Designing an antibody against ComGF

The target is the competence type IV pilus minor pilin ComGF from Staphylococcus simulans: PLFKSVKTVNKHMDDASLCHYEFFAQDISREIKHIPIDKINVSNRRITLQEDSKQTAYIFSNRKIYKNINSRGNITLIQDISDFKVTKIDDKYLKVEMTLIENEEKYYKVLYL

The starting antibody Fv, numbered sequentially along each chain, is: VH: EVQLVESGGGLVQPGGSLRLSCAASGFTKPIEVMHWVRQAPGKGLEWVGWIDAVIGKTDYADSVKGRFTISADTSKNTAYLQMNSLRAEDTAVYYCAREDGNNIYWGQGTLVTVSS VL: DIQMTQSPSSLSASVGDRVTITCRASQDIYSNLAWYQQKPGKAPKLLIYSADRLQSGVPSRFSGSGSGTDFTLTISSLQPEDFATYYCQQDYEPPYTFGQGTKVEIK

Backbone model:
Amino acid sequence: PLFKSVKTVNKHMDDASLCHYEFFAQDISREIKHIPIDKINVSNRRITLQEDSKQTAYIFSNRKIYKNINSRGNITLIQDISDFKVTKIDDKYLKVEMTLIENEEKYYKVLYL
Amino acid sequence: EVQLVESGGGLVQPGGSLRLSCAASGFTKPIEVMHWVRQAPGKGLEWVGWIDAVIGKTDYADSVKGRFTISADTSKNTAYLQMNSLRAEDTAVYYCAREDGNNIYWGQGTLVTVSS
Amino acid sequence: DIQMTQSPSSLSASVGDRVTITCRASQDIYSNLAWYQQKPGKAPKLLIYSADRLQSGVPSRFSGSGSGTDFTLTISSLQPEDFATYYCQQDYEPPYTFGQGTKVEIK
């Protein structure tokens, strides 16, 4: 990436913030891939995945997304999230909409799962 | 059928203490997020505080910080509001409110009166 | 703390009227706003979440709009059962403050 800002041409997040977003997106995509839609519970605050004895939760709270497994060991995956919306589409897949803030700039991200 | 029942309200003198309980029944999951909201007679709603039992966080309104403590016993599906150093301005109906999905369920409220 | 200011404080309207209540946040709260209805002696009831999402079981005459700092609750055709006080609440960051309320009276 360029060392000088590209905000005047392309409104891109810096590499570190983009990396954090991509880690979150890859992590949830991996965890959800083999989960039947009826074992996924969603709201604008939580996405919960149930696999036999393992429950994985992604929790949006206080502008951050935490991950835990079986309600233990909260790990912050990404922060500086100003908006988080989850919609279950046709009982088949999820649409996750996020607004990220970096240097007072807003970045809208949509993830289909 | 889901239900939230507050208890523990009553008359208490200034400087006293009181513990409110909010018992949840009919929910398929243990308590995750519980709010306390109060309403003084003839006045509007005031958020008191919350607990997120999953991430282990609490927050309080400035008016009660340091005097009130919110806790939860997830094995009993019950949240608590411990109120210390009570003042006349704490007189209100206290509601518990539980997040469940995109919904929020409210109890019936319990009256706390702080008067000499 | 984020202050929430509702307007008007009260209003009187006839059955069938379109009623609009506004709520202003002291800072950008994006879409993190809920609307509640409260009838005398009862707990509040959630009407709208995320600024414009209608809660299950709430009549379609209720709608919400807005984002950022300015939000609106609309009742498209006021019914007798809509006599109540309405509150907005921000859920962007603690403390999760309420507006002061708007009392709607039916003529």

All structures and binding outcomes here come from computer prediction rather than measurement.

1. What verdict would you give heavy E32Y for binding the target? Unfavourable; predicted binding goes down. Heavy E32, in CDR-H1, lies against target R46 and forms a salt bridge with it. Tyrosine keeps the packing but has no charge to offer, which probably explains the loss. Heavy I55 also slips off target I59, while heavy K57 gains contact with target N62.

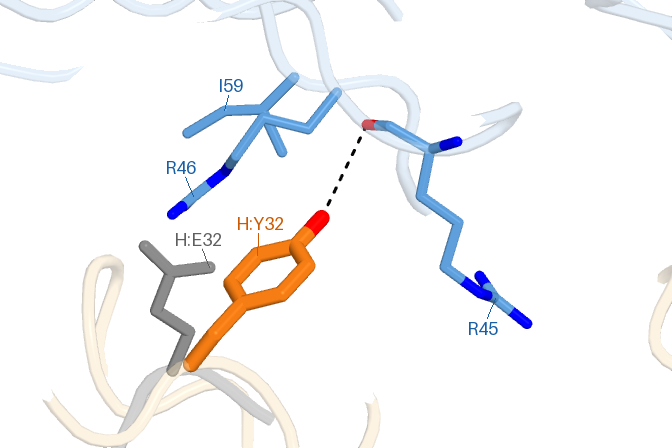
Heavy E32Y is shown near target R45, R46 and I59, with the old side chain gray, the new one orange and target residues blue. These views use one predicted model apiece and draw its polar contacts as dashes; the description keeps to bonds found in a majority of the models.

2. Is the light Y49N variant better, worse or the same as the parent sequence? Worse, according to the prediction. This framework position only grazes target N44, whether it holds tyrosine or asparagine, so the contacts do not explain the drop.

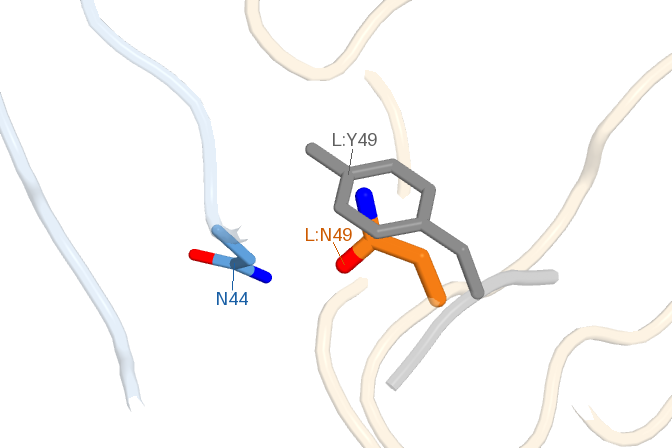
Light Y49N is shown beside target N44.

3. Is the variant with heavy E32R, D100E and I104T a stronger or weaker binder than the parent sequence? Much weaker in the model, which cannot place it reliably. Heavy D100 and I104, in CDR-H3, have no lasting target contact to lose. E32R puts a positive charge where an acid pairs with target R46, so repulsion is a plausible cause, though the changes are not tested separately.

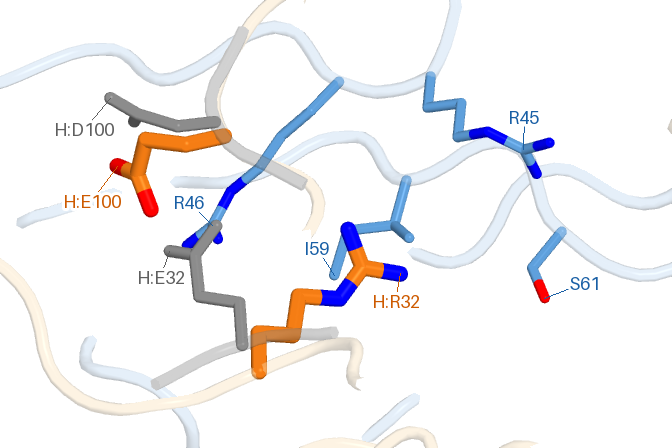
Heavy E32R and D100E are shown with target R45, R46, I59 and S61.

4. Do light Y30R, S50T and Y92A make this binder stickier? No, it is predicted to be far less sticky, and its position on the target is uncertain. In the parent sequence, light Y30 rests on target S82, D83, I101 and K106, light S50 hydrogen bonds to target N44, and light Y92 touches target S82 and hydrogen bonds to R63. Removing both rings may strip away too much packing surface.

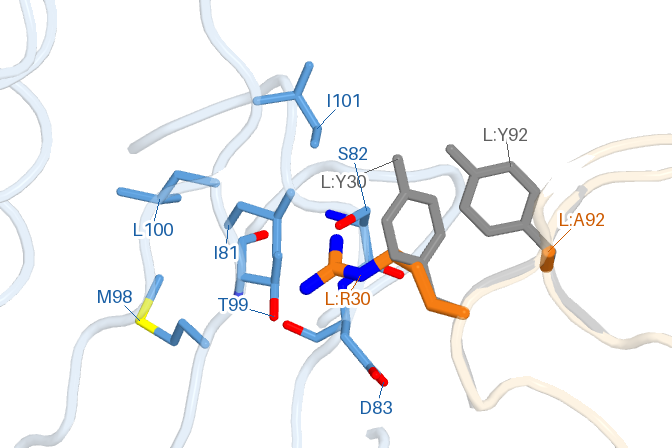
Light Y30R and Y92A are overlaid on the parent's pose near target S82, D83 and I101.

5. Do light D28K, Y30N and D91Y enhance binding? No, they sharply reduce predicted binding and leave no dependable pose. Light D28 in CDR-L1 and D91 in CDR-L3 form salt bridges with target K106 and R45, respectively. Reversing one charge, removing the other and shrinking light Y30 could each contribute.

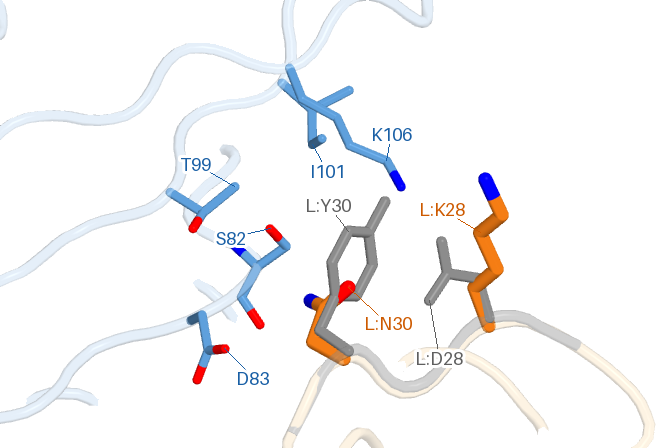
Light Y30N and D28K are overlaid on the parent's pose near target S82, D83, I101 and K106.

6. How would you judge light S31W? Very unfavourable; computed binding falls steeply, and no pose is convincing. Light S31, in CDR-L1, hydrogen bonds to target D83 and K85, with its backbone also engaging D83. A bulky indole seems a poor substitute for a small hydroxyl in this polar spot.

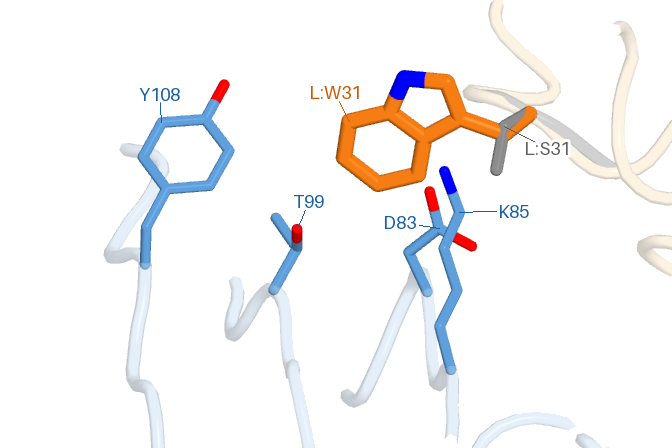
Light S31W is overlaid on the parent's pose near target D83, K85, T99 and Y108.

7. Do heavy E99Y, heavy N102R and light Y30K leave the binder better, worse or the same? Far worse by prediction, with no settled placement. In the parent's CDR-H3, heavy E99 forms a salt bridge with target R45, while heavy N102 lies against target S43 and hydrogen bonds to the N44 backbone. Trading an acid away and adding positive charges probably suits this basic surface badly, but the loss of the light Y30 ring may matter too.

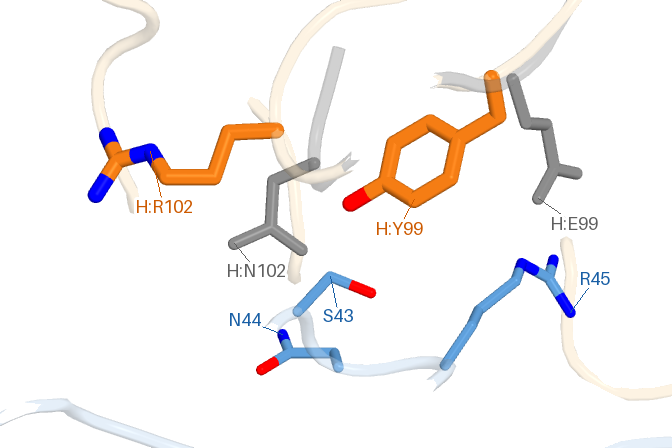
Heavy N102R and E99Y are overlaid on the parent's pose near target S43, N44 and R45.

8. Do light Y30R, N32R and S50G give a stronger or weaker binder? A much weaker one is predicted. Light R30 reaches target Y108 and keeps D83, but gives up S82 and I101 and sits near the like charge of K106. Light G50 loses the hydrogen bond to target N44. Light R32 trades asparagine's bond to the target S82 backbone for bonds to the N44 and F84 backbones, packing on F60 and a salt bridge with D83, although it approaches positive R45. The combined result cannot tell us what each change is worth.

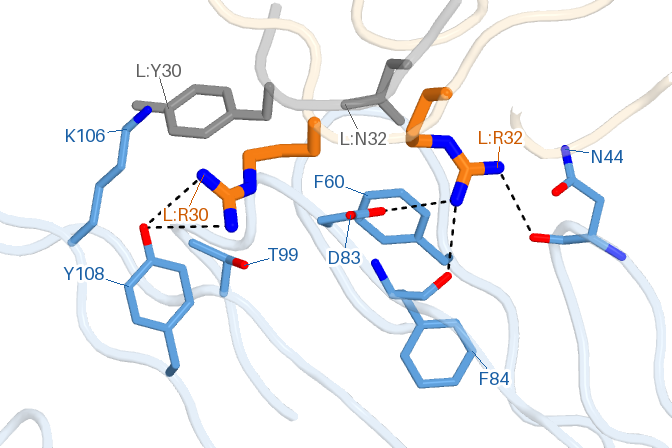
Light Y30R and N32R are shown with target N44, F60, D83, F84, K106 and Y108.

9. Is the binder stickier with heavy I55D, heavy N102D and light S31R? No, it is expected to be far less sticky, and the model finds no trustworthy arrangement. Heavy I55, in CDR-H2, covers target I59, Y66 and N74, a partly greasy patch where aspartate would be costly to bury. The other changes alter residues that hydrogen bond to target N44, D83 and K85, so the cause remains open.

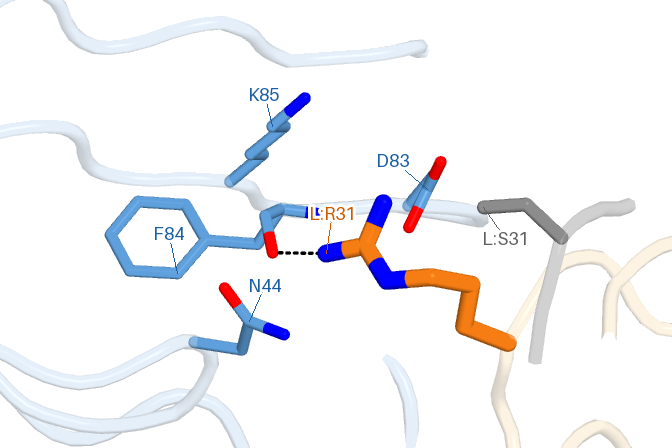
Light S31R is shown with target N44, D83, F84 and K85.

10. Does heavy N102K enhance binding? No, it reduces modelled binding. Lysine lies along target V42 and S43 but loses asparagine's hydrogen bond to the N44 backbone. Heavy I55 and E99 also lose packing on target I59 and R45. New contacts from heavy E32 to target S71 and light Y49 to target N44 apparently do not compensate, suggesting that the short amide is the better fit.

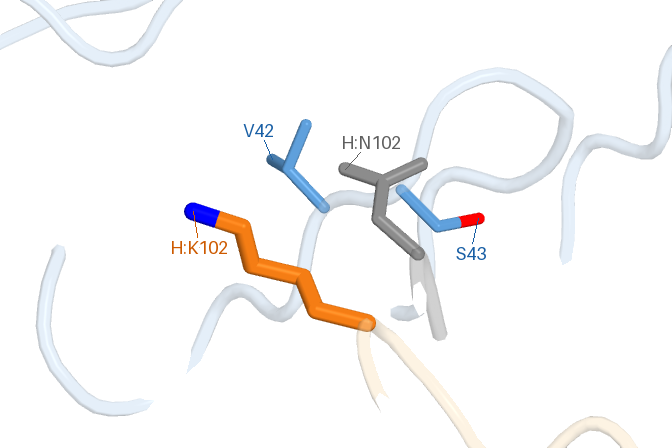
Heavy N102K is shown near target V42 and S43, with the old binder overlaid on the new pose.

11. What is your verdict on heavy V54S with light N32R? Favourable; predicted binding goes up, and this becomes the parent sequence. In CDR-H2, heavy S54 gives up valine's packing on target I59 and backbone bond to N74, and hydrogen bonds to R46 instead. In CDR-L1, light R32 leaves target S82 to reach the N44 and F84 backbones, F60 and the charge of D83, as in step 8. Light Y30, still present here, extends onto target T99. This step alone cannot divide the credit.

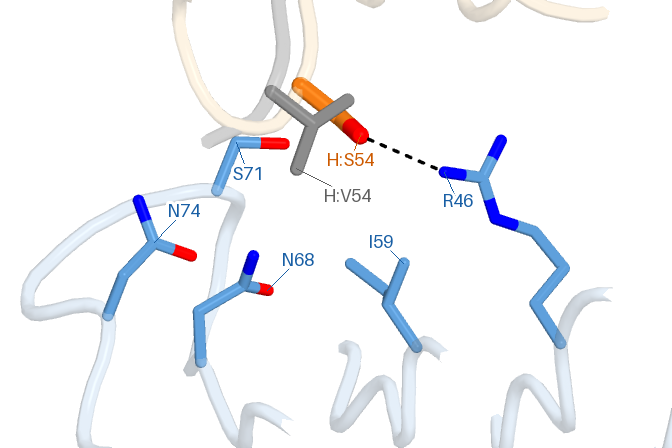
Heavy V54S is shown with target R46, I59, N68, S71 and N74.

12. Is the variant with heavy K57R, light S31W and light Y96R better, worse or the same? Far worse, the model predicts. Heavy position 57 stays on the fringe near target Y66, while light R96 brings a like charge to target R45, which tyrosine only brushed. Light W31 does find room this time, against target N44, D83 and K85, but serine's backbone bond to D83 disappears. Heavy I55, heavy E99 and light Y30 all lose some packing, so the new contacts may come at the expense of the overall fit.

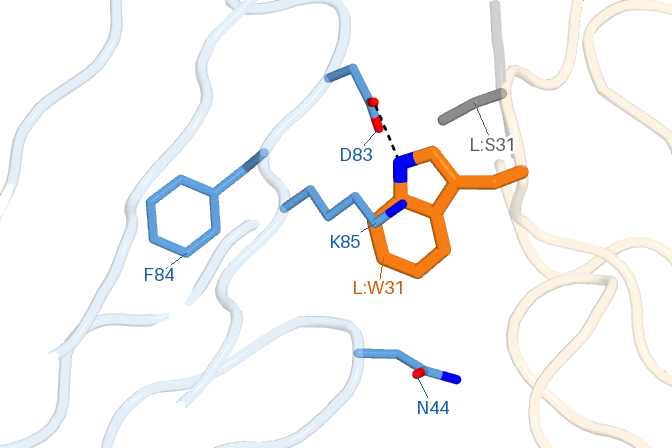
Light S31W is shown with target N44, D83, F84 and K85.

13. Is the heavy I55L variant a stronger or weaker binder? Stronger in the prediction, and the change is carried forward. Isoleucine in the current parent touches target I59 and N74. Leucine keeps both, reaches Y66 and allows a backbone hydrogen bond to N74, while heavy S54 switches from target R46 to N68. Branching farther from the backbone probably lets an equally greasy side chain settle better on this patch.

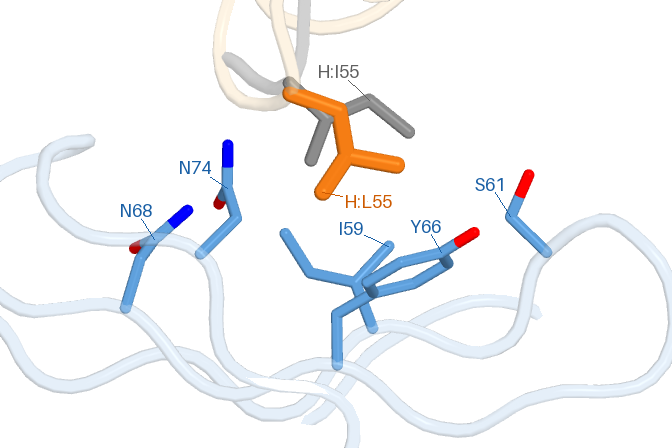
Heavy I55L is shown with target I59, Y66, N68 and N74.

14. Does light R32N make this binder stickier? No, the model makes it less sticky. Asparagine returns to the target S82 backbone and abandons the contacts with N44, F60, D83 and F84. Light Y30 also loses target T99, and light R53 loses target T87 and E97. This lone reversal supports arginine, whose reach and charge appear to outweigh its closeness to target R45.

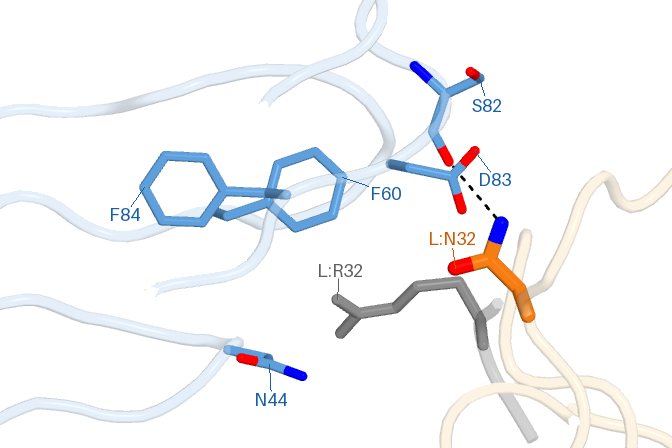
Light R32N is shown with target N44, F60, S82, D83 and F84.

15. Do heavy G101Q, heavy I104V and light Y96L enhance binding? Yes, they enhance computed binding, and all three enter the parent sequence. Heavy G101 only skims target V42 and S43, whereas glutamine rests against N41. Heavy K29 also reaches target N41, and light R32 packs against target D83. Heavy position 104 still has no lasting contact, and light position 96 still just brushes target R45. The added coverage may help, but no change is isolated.

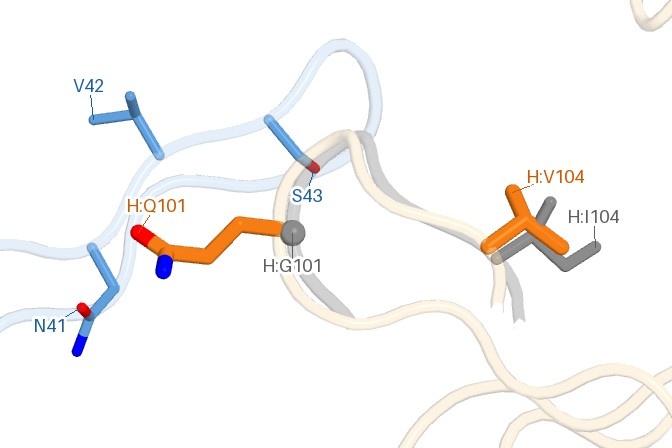
Heavy G101Q and I104V are shown with target N41, V42 and S43.

16. How would you rate heavy N102W with light R53Y? Unfavourable; predicted binding declines. Heavy W102 moves to target N41, losing S43 and the N44 backbone bond. Light R53, in CDR-L2, lies against target K85 despite their like charges, hydrogen bonds to T87 and the V86 backbone, and forms a salt bridge with E97. Tyrosine packs on K85 and T87 but offers E97 only a hydrogen bond. Light D52 gains a salt bridge to target K85, while light R32 loses its own to target D83. Either change could be responsible.

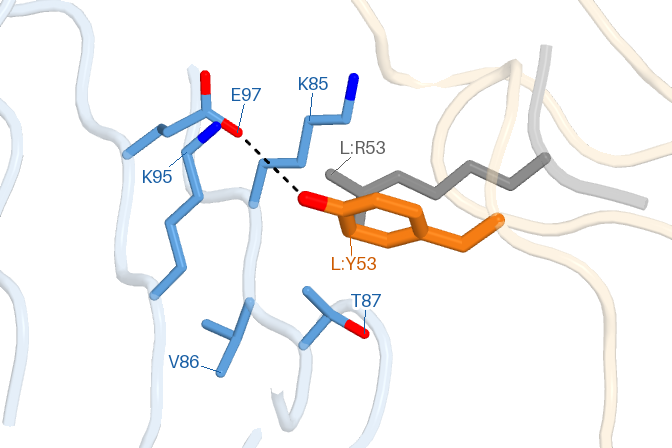
Light R53Y is shown with target K85, V86, T87 and E97.

17. Is heavy S54V better, worse or the same as the parent sequence? About the same by prediction, so serine stays. Valine replaces a hydrogen bond to target N68 with packing on I59 and N68, apparently an even trade. Together with step 14, this suggests that light N32R supplied most of the gain in step 11.

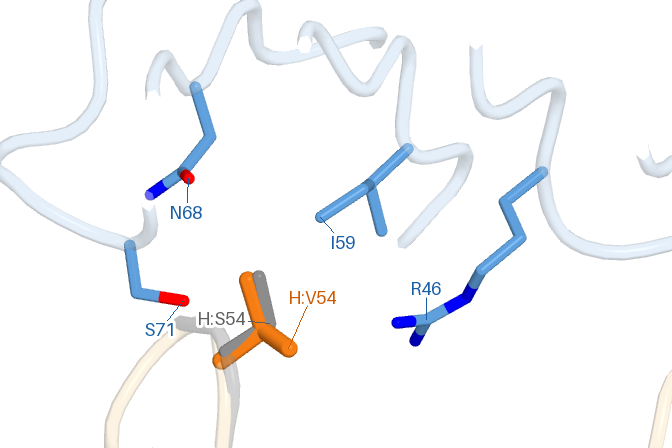
Heavy S54V is shown with target R46, I59, N68 and S71.

The best design comes from step 15 and carries heavy V54S, I55L, G101Q and I104V with light N32R and Y96L. It is predicted to bind far better than the starting antibody, with a confidently modelled interface.

Its sequence is: VH: EVQLVESGGGLVQPGGSLRLSCAASGFTKPIEVMHWVRQAPGKGLEWVGWIDASLGKTDYADSVKGRFTISADTSKNTAYLQMNSLRAEDTAVYYCAREDQNNVYWGQGTLVTVSS VL: DIQMTQSPSSLSASVGDRVTITCRASQDIYSRLAWYQQKPGKAPKLLIYSADRLQSGVPSRFSGSGSGTDFTLTISSLQPEDFATYYCQQDYEPPLTFGQGTKVEIK

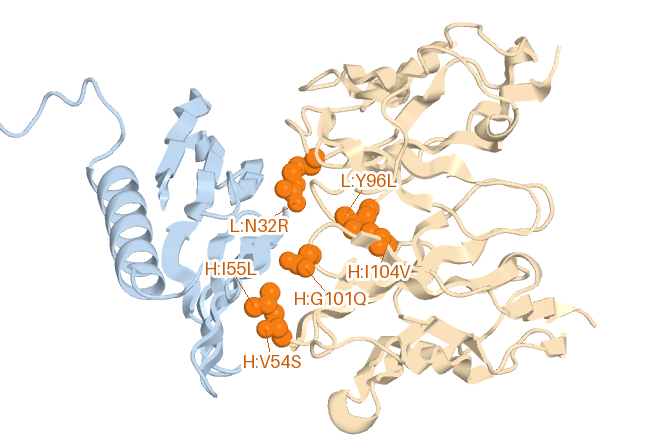
The final complex is shown with the target pale blue, the binder pale orange and the changed side chains as orange spheres.

For this target, the predictions favour acids facing its basic residues: heavy E32 and D52 at target R46, heavy E99 and light D91 at R45, light D28 at K106, and light E93 at R63. Arginine suits places where it can reach a target acid, as light R32 does at target D83 and light R53 at target E97.

They also favour leucine at heavy 55 over target I59, Y66 and N74, and retaining tyrosines at light 30 and 92 around target S82, although those rings are only ever changed alongside other residues. Compact hydrogen bonding side chains suit light 31 and heavy 102. Heavy 101 accommodates glutamine against target N41, and heavy 54 accepts serine or valine.

The predictions argue against removing the paired acids, adding positive charge near target R45, R46 or K106 without an acidic partner, enlarging light S31 or heavy N102, and replacing light Y49 with asparagine, even though it hardly meets the target.